Mutating an antibody Fv against a DUF86 domain-containing protein

Target, a bacterial DUF86 domain-containing protein: MLRDAESLIDIYDSAQLILSYCEDLDRDALRDNVEKQDAILRRIIIIGEATKRLSPAFRTKNNQIPWREIAGMRDMVVHEYDNVNLQEVWKVVTEDLPQLLRNIEPLLPSKPD

Starting Fv, with heavy (HC) and light (LC) chains each numbered sequentially: VH: QVQLVQSGAEVKKPGSSVKVSCKASGGSVSKLRISWVRQAPGQGLEWMGWINPKFGMENYAQKFQGRVIITADESSNTAYMELNSLKSEDTAVYYCAKHRSSGGLEGQGFLNALIEIWGQGTMVTVSS VL: DIVLTQTPLSLPVSLGDQASISCRSSQSLLDRFGNTNLHWYLQKPGQSPKLLIYKVSNRASGVPDRFSGSGSGTDFTLKISRVEAEDLGVYFCSQTLSPRQITFGAGTKLELK

The predicted pose of the binder on its target:
């Protein structure tokens, strides 16, 4: 549970950071911003690594969450020769990550007062 | 740049609800993170929650969870805060406030959690 | 919950005095990126709060250099080198260590003797 809680916080923080990078952008502006693209990819990798650290018992108890797809998001957005698919990145940012955050919010350690 | 203009003062009875508006100008509400913060007379500041309209995300302080609803309407460029089941201790000035846009990456942390620009405030008085 | 304790609650001054306001946090405000997430606001009589200093020591746009912030970890200080009439009001410290909760100190009223 303590290790699972730390992994959930890593997932939450990394997803929230990605959303913060894109709050005031559209897809075209993201295309022109290699620094943000690289930061997003780094955070996606961290999310995948943190997901893999979740205990099997925790993932089984919360199997409504697609843990395998979450762990594999990097492969969804990076194609051959490490080329970034910006359309897939944008879908991850605007659709998949908000849904991930809604799914894991109830599972986080107690909110601060 | 961005300016926030709030709706006028309200007088409410205990048990009722209030909905305060916060109209943005100089920027789109869909590109802003907006908090609501209240201040009871002679008291300090109390954060109630924020909304991130672009992603349909909200976060509420635990004290207000279940009583507060924060929304945004892109077509009117306006954010709203609704507080239900009003009590006399809810008498306060209610502020909407814009967070700073994140310009940062790993070295900047959560800069977008920083509240930067405040509306003028809306007095809500709850009395029997 | 992160509690911010400000001292003093009231600080009577004469114009031209130095002023020093303390804020103590119940836990470290240093994040894993090396940023310390302590901020200062000034609320002048009859006005909304305005951002004065962010991340300990960075002055917001338009803030005079007579305002300085310092501190680390849990202990922070706002100093005004020469108090002017326009500096009178209530000073709040605030923390944003995580986007999950924002808290404020109780305030320090800077007022004329």
């Amino acid at each position: 549970m303590l290790r699972d809680a730390e992994s959930l916080i890593d997932i939450y923080d990394s997803a929230q950071l990605i959303l913060s990078y894109c709050e005031d952008l559209d897809r075209d502006a993201l295309r022109d911003n290699v620094e943000k693209q690289d930061a997003i990819l780094r955070r996606i990798i961290i999310i995948g690594e943190a997901t893999k650290r979740l205990s099997p018992a925790f993932r089984t108890k919360n199997n409504q969450i697609p843990w395998r797809e979450i762990a594999g998001m990097r492969d969804m957005v990076v194609h051959e020769y490490d080329n970034v698919n910006l359309q897939e990145v944008w879908k991850v940012v605007t659709e998949d990550l908000p849904q991930l955050l809604r799914n894991i919010e109830p599972l986080l350690p107690s909110k601060p007062d | 740049q961005v300016q926030l203009v709030q709706s006028g003062a309200e007088v409410k009875k205990p048990g009722s609800s209030v909905k305060v508006s916060c109209k943005a100008s100089g920027g789109s509400v869909s590109k802003l993170r907006i908090s609501w913060v209240r201040q009871a007379p002679g008291q300090g500041l109390e954060w109630m929650g924020w909304i991130n309209p672009k992603f349909g995300m909200e976060n509420y302080a635990q004290k207000f969870q279940g009583r507060v609803i924060i929304t945004a309407d892109e077509s009117s460029n306006t954010a709203y805060m609704e507080l239900n089941s009003l009590k006399s201790e809810d008498t306060a000035v209610y502020y909407c406030a814009k967070h700073r846009s994140s310009g940062g990456l790993e070295g900047q942390g959560f800069l977008n959690a920083l509240i930067e620009i405040w509306g003028q405030g809306t007095m809500v008085t709850v009395s029997s | 919950d992160i509690v911010l304790t400000q001292t003093p609650l009231s600080l009577p001054v004469s114009l031209g005095d130095q002023a020093s306001i303390s804020c103590r946090s119940s836990q470290s405000l240093l994040d894993r990126f090396g940023n310390t997430n302590l901020h200062w606001y000034l609320q002048k009589p009859g006005q909304s709060p305005k951002l004065l200093i962010y991340k300990v020591s960075n002055r917001a746009s338009g803030v005079p250099d007579r305002f300085s912030g310092s501190g680390s970890g849990t202990d922070f200080t706002l100093k005004i080198s020469r108090v002017e009439a326009e500096d009178l009001g209530v000073y709040f410290c605030s923390q944003t260590l995580s986007p999950r909760q924002i808290t404020f100190g109780a305030g320090t009223k800077l007022e004329l003797k």

All structures were predicted, and the binding outcomes were computed from them rather than measured.

1. The first mutant was HC L114P, in CDR-H3, where the leucine had no lasting contact with the target. It was predicted to rank far above the starting design and became the parent. P114 made no lasting contact either, but the pose shifted. HC K54 gained hydrogen bonds to the backbone of target C22 and E23, and HC S101 gained one to target D24, while a few packing contacts were lost. Proline restricts backbone rotation, so it may have helped indirectly by shaping the loop.

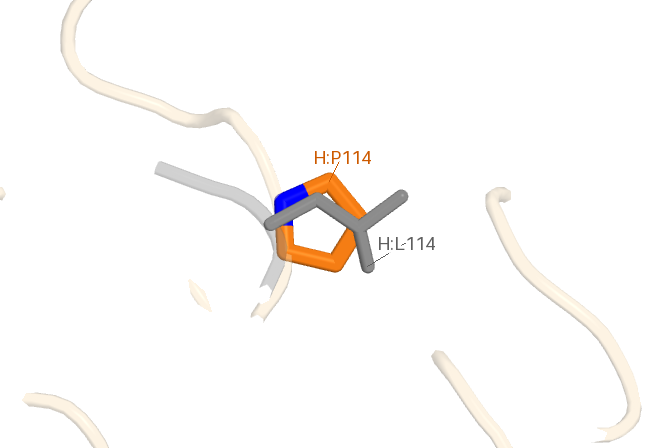
HC L114P, with the old binder laid onto the new pose, the old side chain gray and the new one orange; target residues, blue in close-ups, are too distant to appear. Throughout, dashed lines are the polar contacts of just the one model drawn; some don't hold up in repeat predictions, and the text doesn't count them.

2. LC R100T replaced a CDR-L3 arginine that lay against target E105 and formed a salt bridge with it. Predicted affinity was essentially unchanged, and the parent was kept. The short, neutral threonine did not hold on to the target, suggesting that this charge pair contributed little.

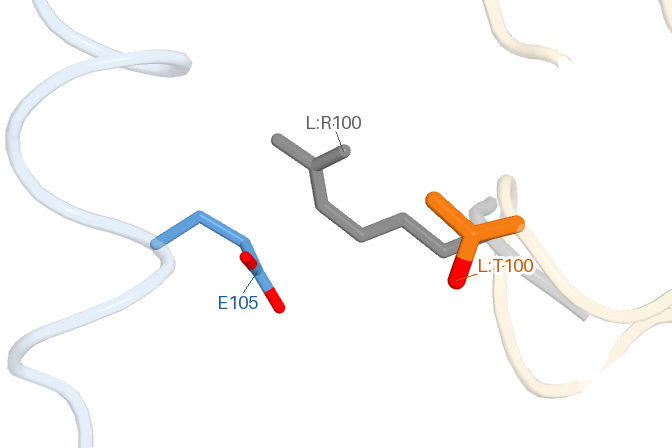
LC R100T with target E105.

3. HC S101Y, in CDR-H3, replaced the serine that hydrogen-bonded to target D24. The modelled mutant engaged the target about as strongly as the parent and was not carried forward. Y101 rested against target E23 and D24, while HC S102 lost its hydrogen bond to target S20. The added packing may have offset the lost polar contacts.

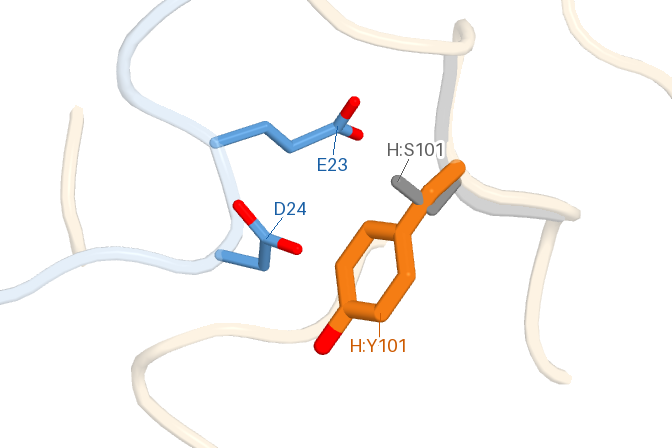
HC S101Y with target E23 and D24.

4. HC G104A and Q108F were combined in CDR-H3. The G104 backbone had hydrogen-bonded to target S20, which Q108 only grazed. According to the prediction, the pair made the binder no better or worse at holding the target, so the parent stayed. A104 lost the bond, F108 still only brushed S20, and packing with target Y12, S20 and Y21 thinned elsewhere. The aromatic ring apparently found little surface to cover.

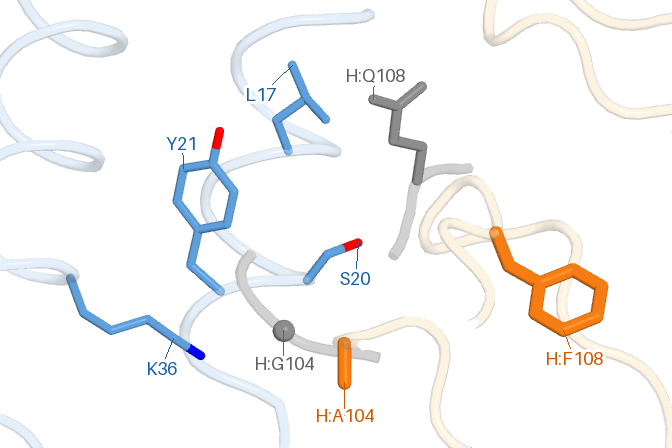
HC G104A and Q108F with target L17, S20, Y21 and K36.

5. LC L30W changed a CDR-L1 leucine that had no persistent target contact. The mutant was predicted to rank alongside the parent and was set aside. Tryptophan also failed to engage the target, so its extra hydrophobic surface probably went unused.

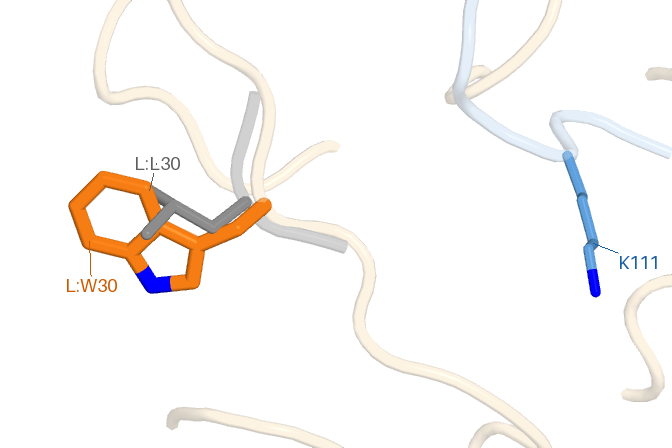
LC L30W with target K111.

6. HC S101L was paired with LC S28G. The HC serine had hydrogen-bonded to target D24, while the LC serine, in CDR-L1, had no regular partner on the target. Computed affinity turned out about the same, and neither mutation was kept. G28 remained uninvolved, and L101 lay against target E23 and D24 as tyrosine had. HC position 101 seemed to accept either a hydrogen bond or packing.

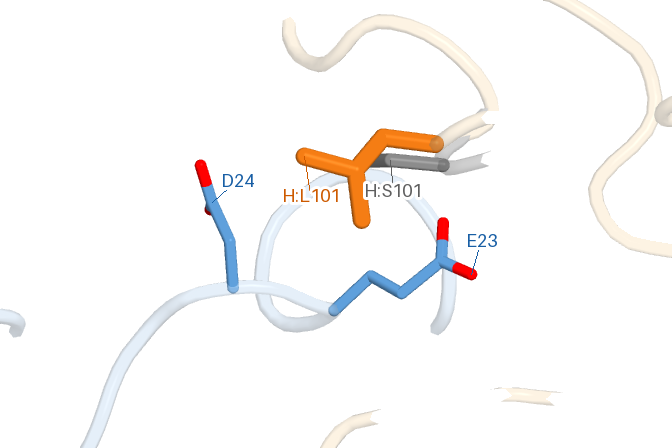
HC S101L with target E23 and D24.

7. HC L105S and Q108E altered two CDR-H3 residues: a leucine nestled against target Y21, E35 and K36, and the glutamine skimming target S20. In the model, this mutant engaged the target about as strongly as the parent, which was retained. S105 made only glancing contacts, and E108 remained marginal. The backbone hydrogen bond of HC G104 moved from target S20 to K36, and HC L111 lost contact with target Y12. The loop may have adjusted enough to do without the leucine.

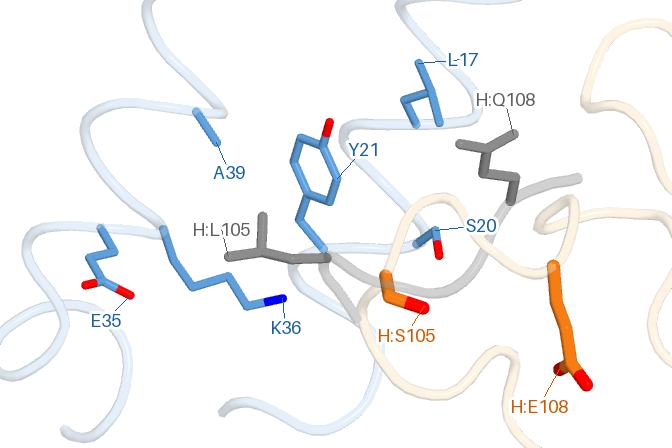
HC L105S and Q108E with target S20, Y21, E35 and K36.

8. HC F55V and G56Q were made together in CDR-H2. F55 had sat against target L19, E23, V93 and P98, and the G56 backbone had hydrogen-bonded to target R102. The prediction made this mutant worse at holding the target, and it was dropped. Of those packing partners V55 kept only P98, though its backbone now bonded to R102, which Q56 also leaned against. Valine was probably too small for this largely hydrophobic patch, but losing the flexible glycine could also have mattered.

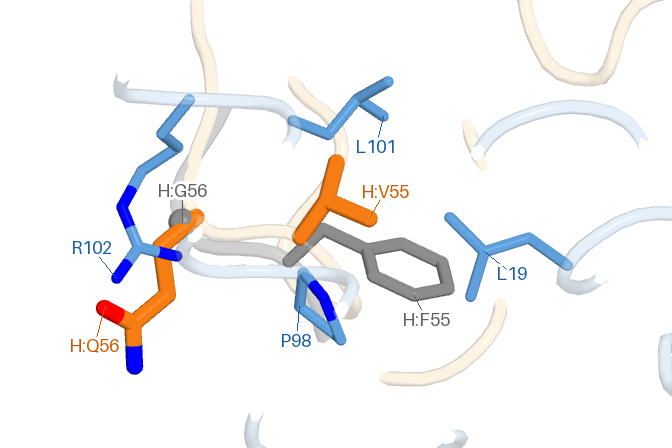
HC F55V and G56Q with target L19, P98, L101 and R102, the old binder laid onto the new pose.

9. HC F55L changed only the phenylalanine that spanned target L19, E23, V93 and P98. The mutant was predicted to rank far below the parent and was discarded. Like valine, leucine retained only P98 and added a backbone bond to target R102. HC K54 also lost its hydrogen bonds to the backbone of target C22, E23 and L25, and new bonds from the HC Q108 and F110 backbones to target S20 did not compensate. Hydrophobicity alone seemed insufficient: the broad ring probably filled the patch and helped position the neighbouring lysine.

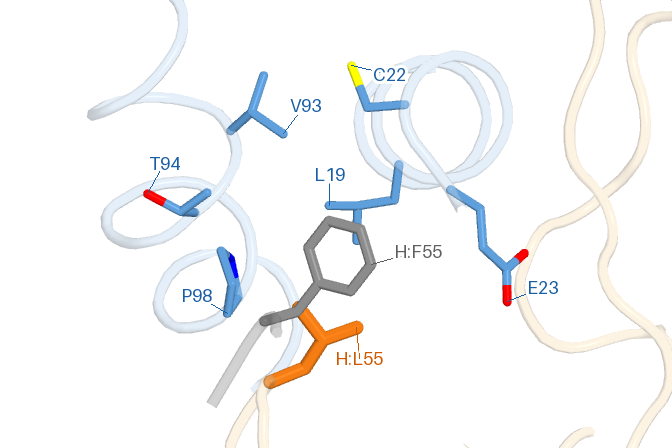
HC F55L with target L19, C22, E23, V93, T94 and P98.

10. LC D31R reversed the charge of a CDR-L1 aspartate that had no sustained target contact. Predicted affinity fell sharply, and the parent stood. Yet R31 lay against target Y12 and formed a salt bridge with D13, LC R32 gained one with target D10, and LC S98 and P99 reached target E105. Against these gains, LC F33 lost its packing with target Q16 and L17. Disturbing that ring may have been costly, though the contacts did not fully explain so large a drop.

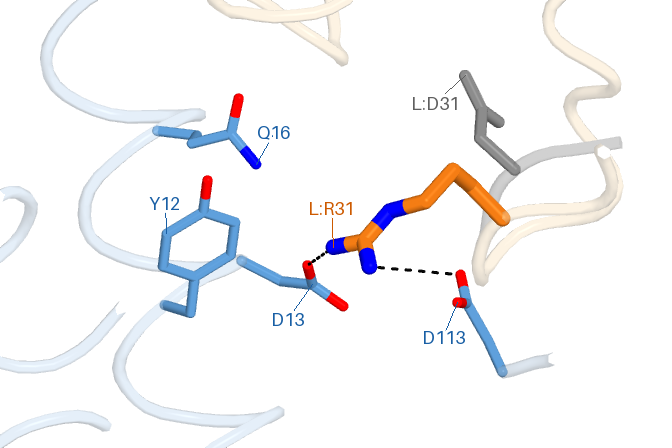
LC D31R with target Y12, D13 and Q16.

11. HC S102K and G104Y enlarged two small CDR-H3 residues. S102 had hydrogen-bonded to target S20 and E23, and the G104 backbone to S20. The modelled mutant engaged the target less strongly than the parent and was not adopted. K102 kept a backbone bond to target E23 and formed a salt bridge with D24, while Y104 lay over target S20 and Y21 and bonded to K36. However, HC S101 lost its bond to D24, and HC L105 and LC R32 lost packing. The added bulk may have displaced existing contacts, but neither mutation was tested alone.

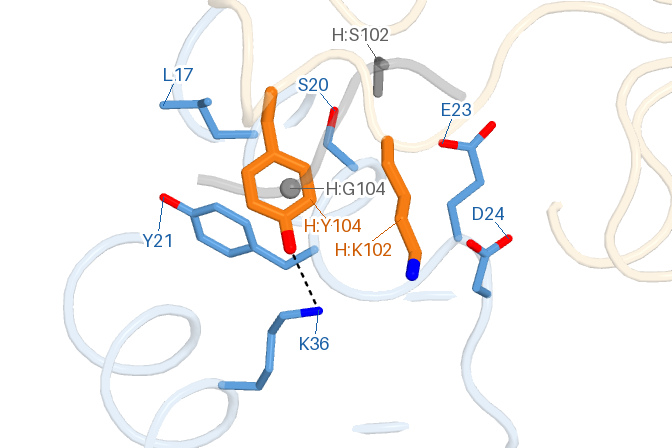
HC S102K and G104Y with target S20, Y21, E23, D24 and K36, the old binder laid onto the new pose.

12. LC L30K put a positive charge in place of the CDR-L1 leucine that stood clear of the target. It was predicted to leave the binder no better or worse at holding on, and the parent remained. Lysine, like tryptophan, found no stable partner, suggesting that the position lay outside the interface. HC S102 again lost its bond to target S20 without evident cost.

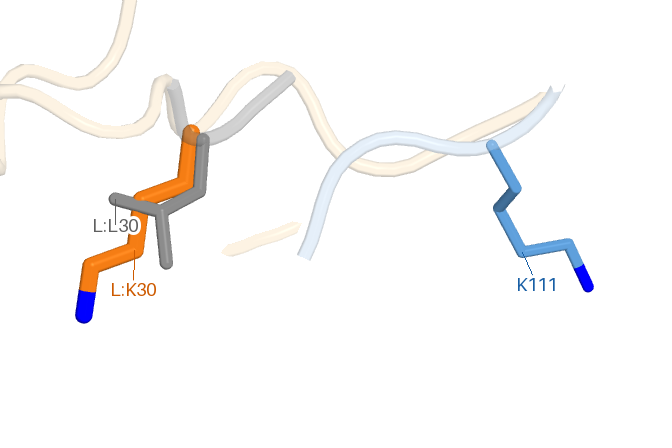
LC L30K with target K111.

13. HC Q108N and L111F were combined in CDR-H3. Q108 had made only slight contact with target S20, while L111 had rested on target Y12 and Q16, with a backbone bond to Q16. The mutant was predicted to rank above the parent and replaced it. F111 lost that bond but kept the packing and reached target L101, while HC M57 gained contact with target L19 and L101. The N108 backbone bonded to target S20, as HC S102 and G104 ceased to. Fuller hydrophobic packing was a plausible reason, since Q108 had made the same backbone bond in mutants 8 and 9, but neither mutation was isolated.

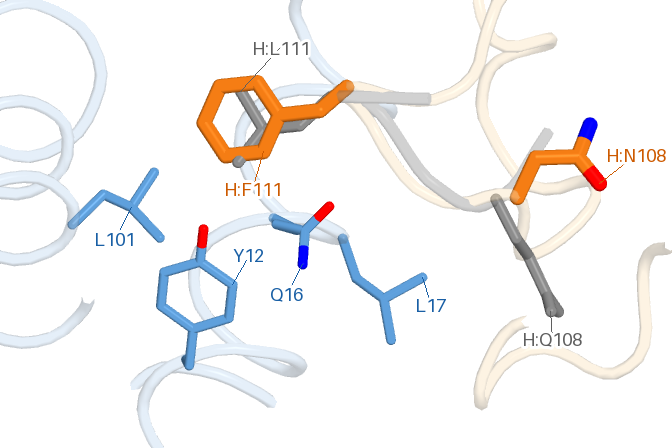
HC Q108N and L111F with target Y12, Q16, L17 and L101.

14. LC R100N, made on the new parent, replaced the arginine that lay against target E105 in a salt bridge. Computed affinity was about level, and arginine was retained. Asparagine scarcely reached E105, which, together with the threonine result, suggested that the bridge was dispensable.

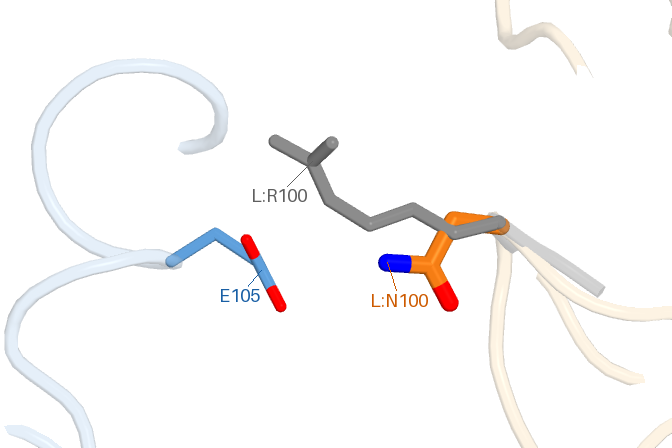
LC R100N with target E105.

The best design was mutant 13, carrying HC Q108N, L111F and L114P. Its interface was confidently modelled, and it was predicted to bind far better than the start.

Final sequence: VH: QVQLVQSGAEVKKPGSSVKVSCKASGGSVSKLRISWVRQAPGQGLEWMGWINPKFGMENYAQKFQGRVIITADESSNTAYMELNSLKSEDTAVYYCAKHRSSGGLEGNGFFNAPIEIWGQGTMVTVSS VL: DIVLTQTPLSLPVSLGDQASISCRSSQSLLDRFGNTNLHWYLQKPGQSPKLLIYKVSNRASGVPDRFSGSGSGTDFTLKISRVEAEDLGVYFCSQTLSPRQITFGAGTKLELK

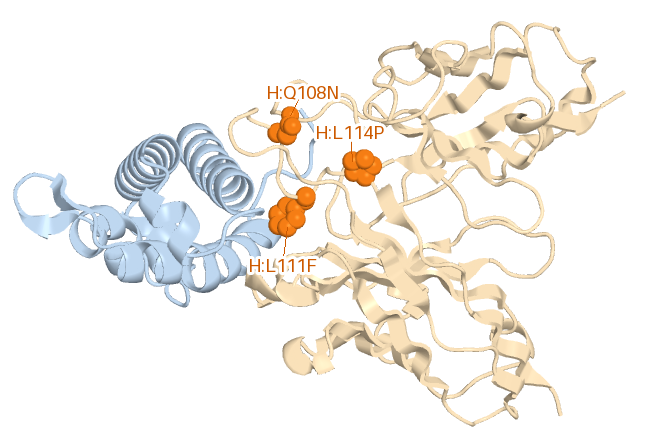
The final complex, with the target pale blue, the binder pale orange and the side chains that differ from the start as orange spheres.

For this target, the predictions favored a broad aromatic ring at HC 55, covering target L19, E23, V93, T94 and P98. Beside it, HC K54 supplied hydrogen bonds to the backbone of target C22, E23 and L25, and HC M57 added hydrophobic packing. In CDR-H3, they favored proline at HC 114 and, as a pair, asparagine at 108 with phenylalanine at 111, the latter spanning target Y12, Q16 and L101. HC F110, LC R32 and LC F33 also lined the interface, though none was mutated. LC 30, LC 100 and HC 101 tolerated varied side chains without predicted gain.

The predictions disfavored smaller aliphatic residues at HC 55, arginine at LC 31, and lysine and tyrosine together at HC 102 and 104. New salt bridges appeared in two mutants predicted to be weaker, so preserving the existing packing and hydrogen bonds seemed more valuable than adding charge pairs.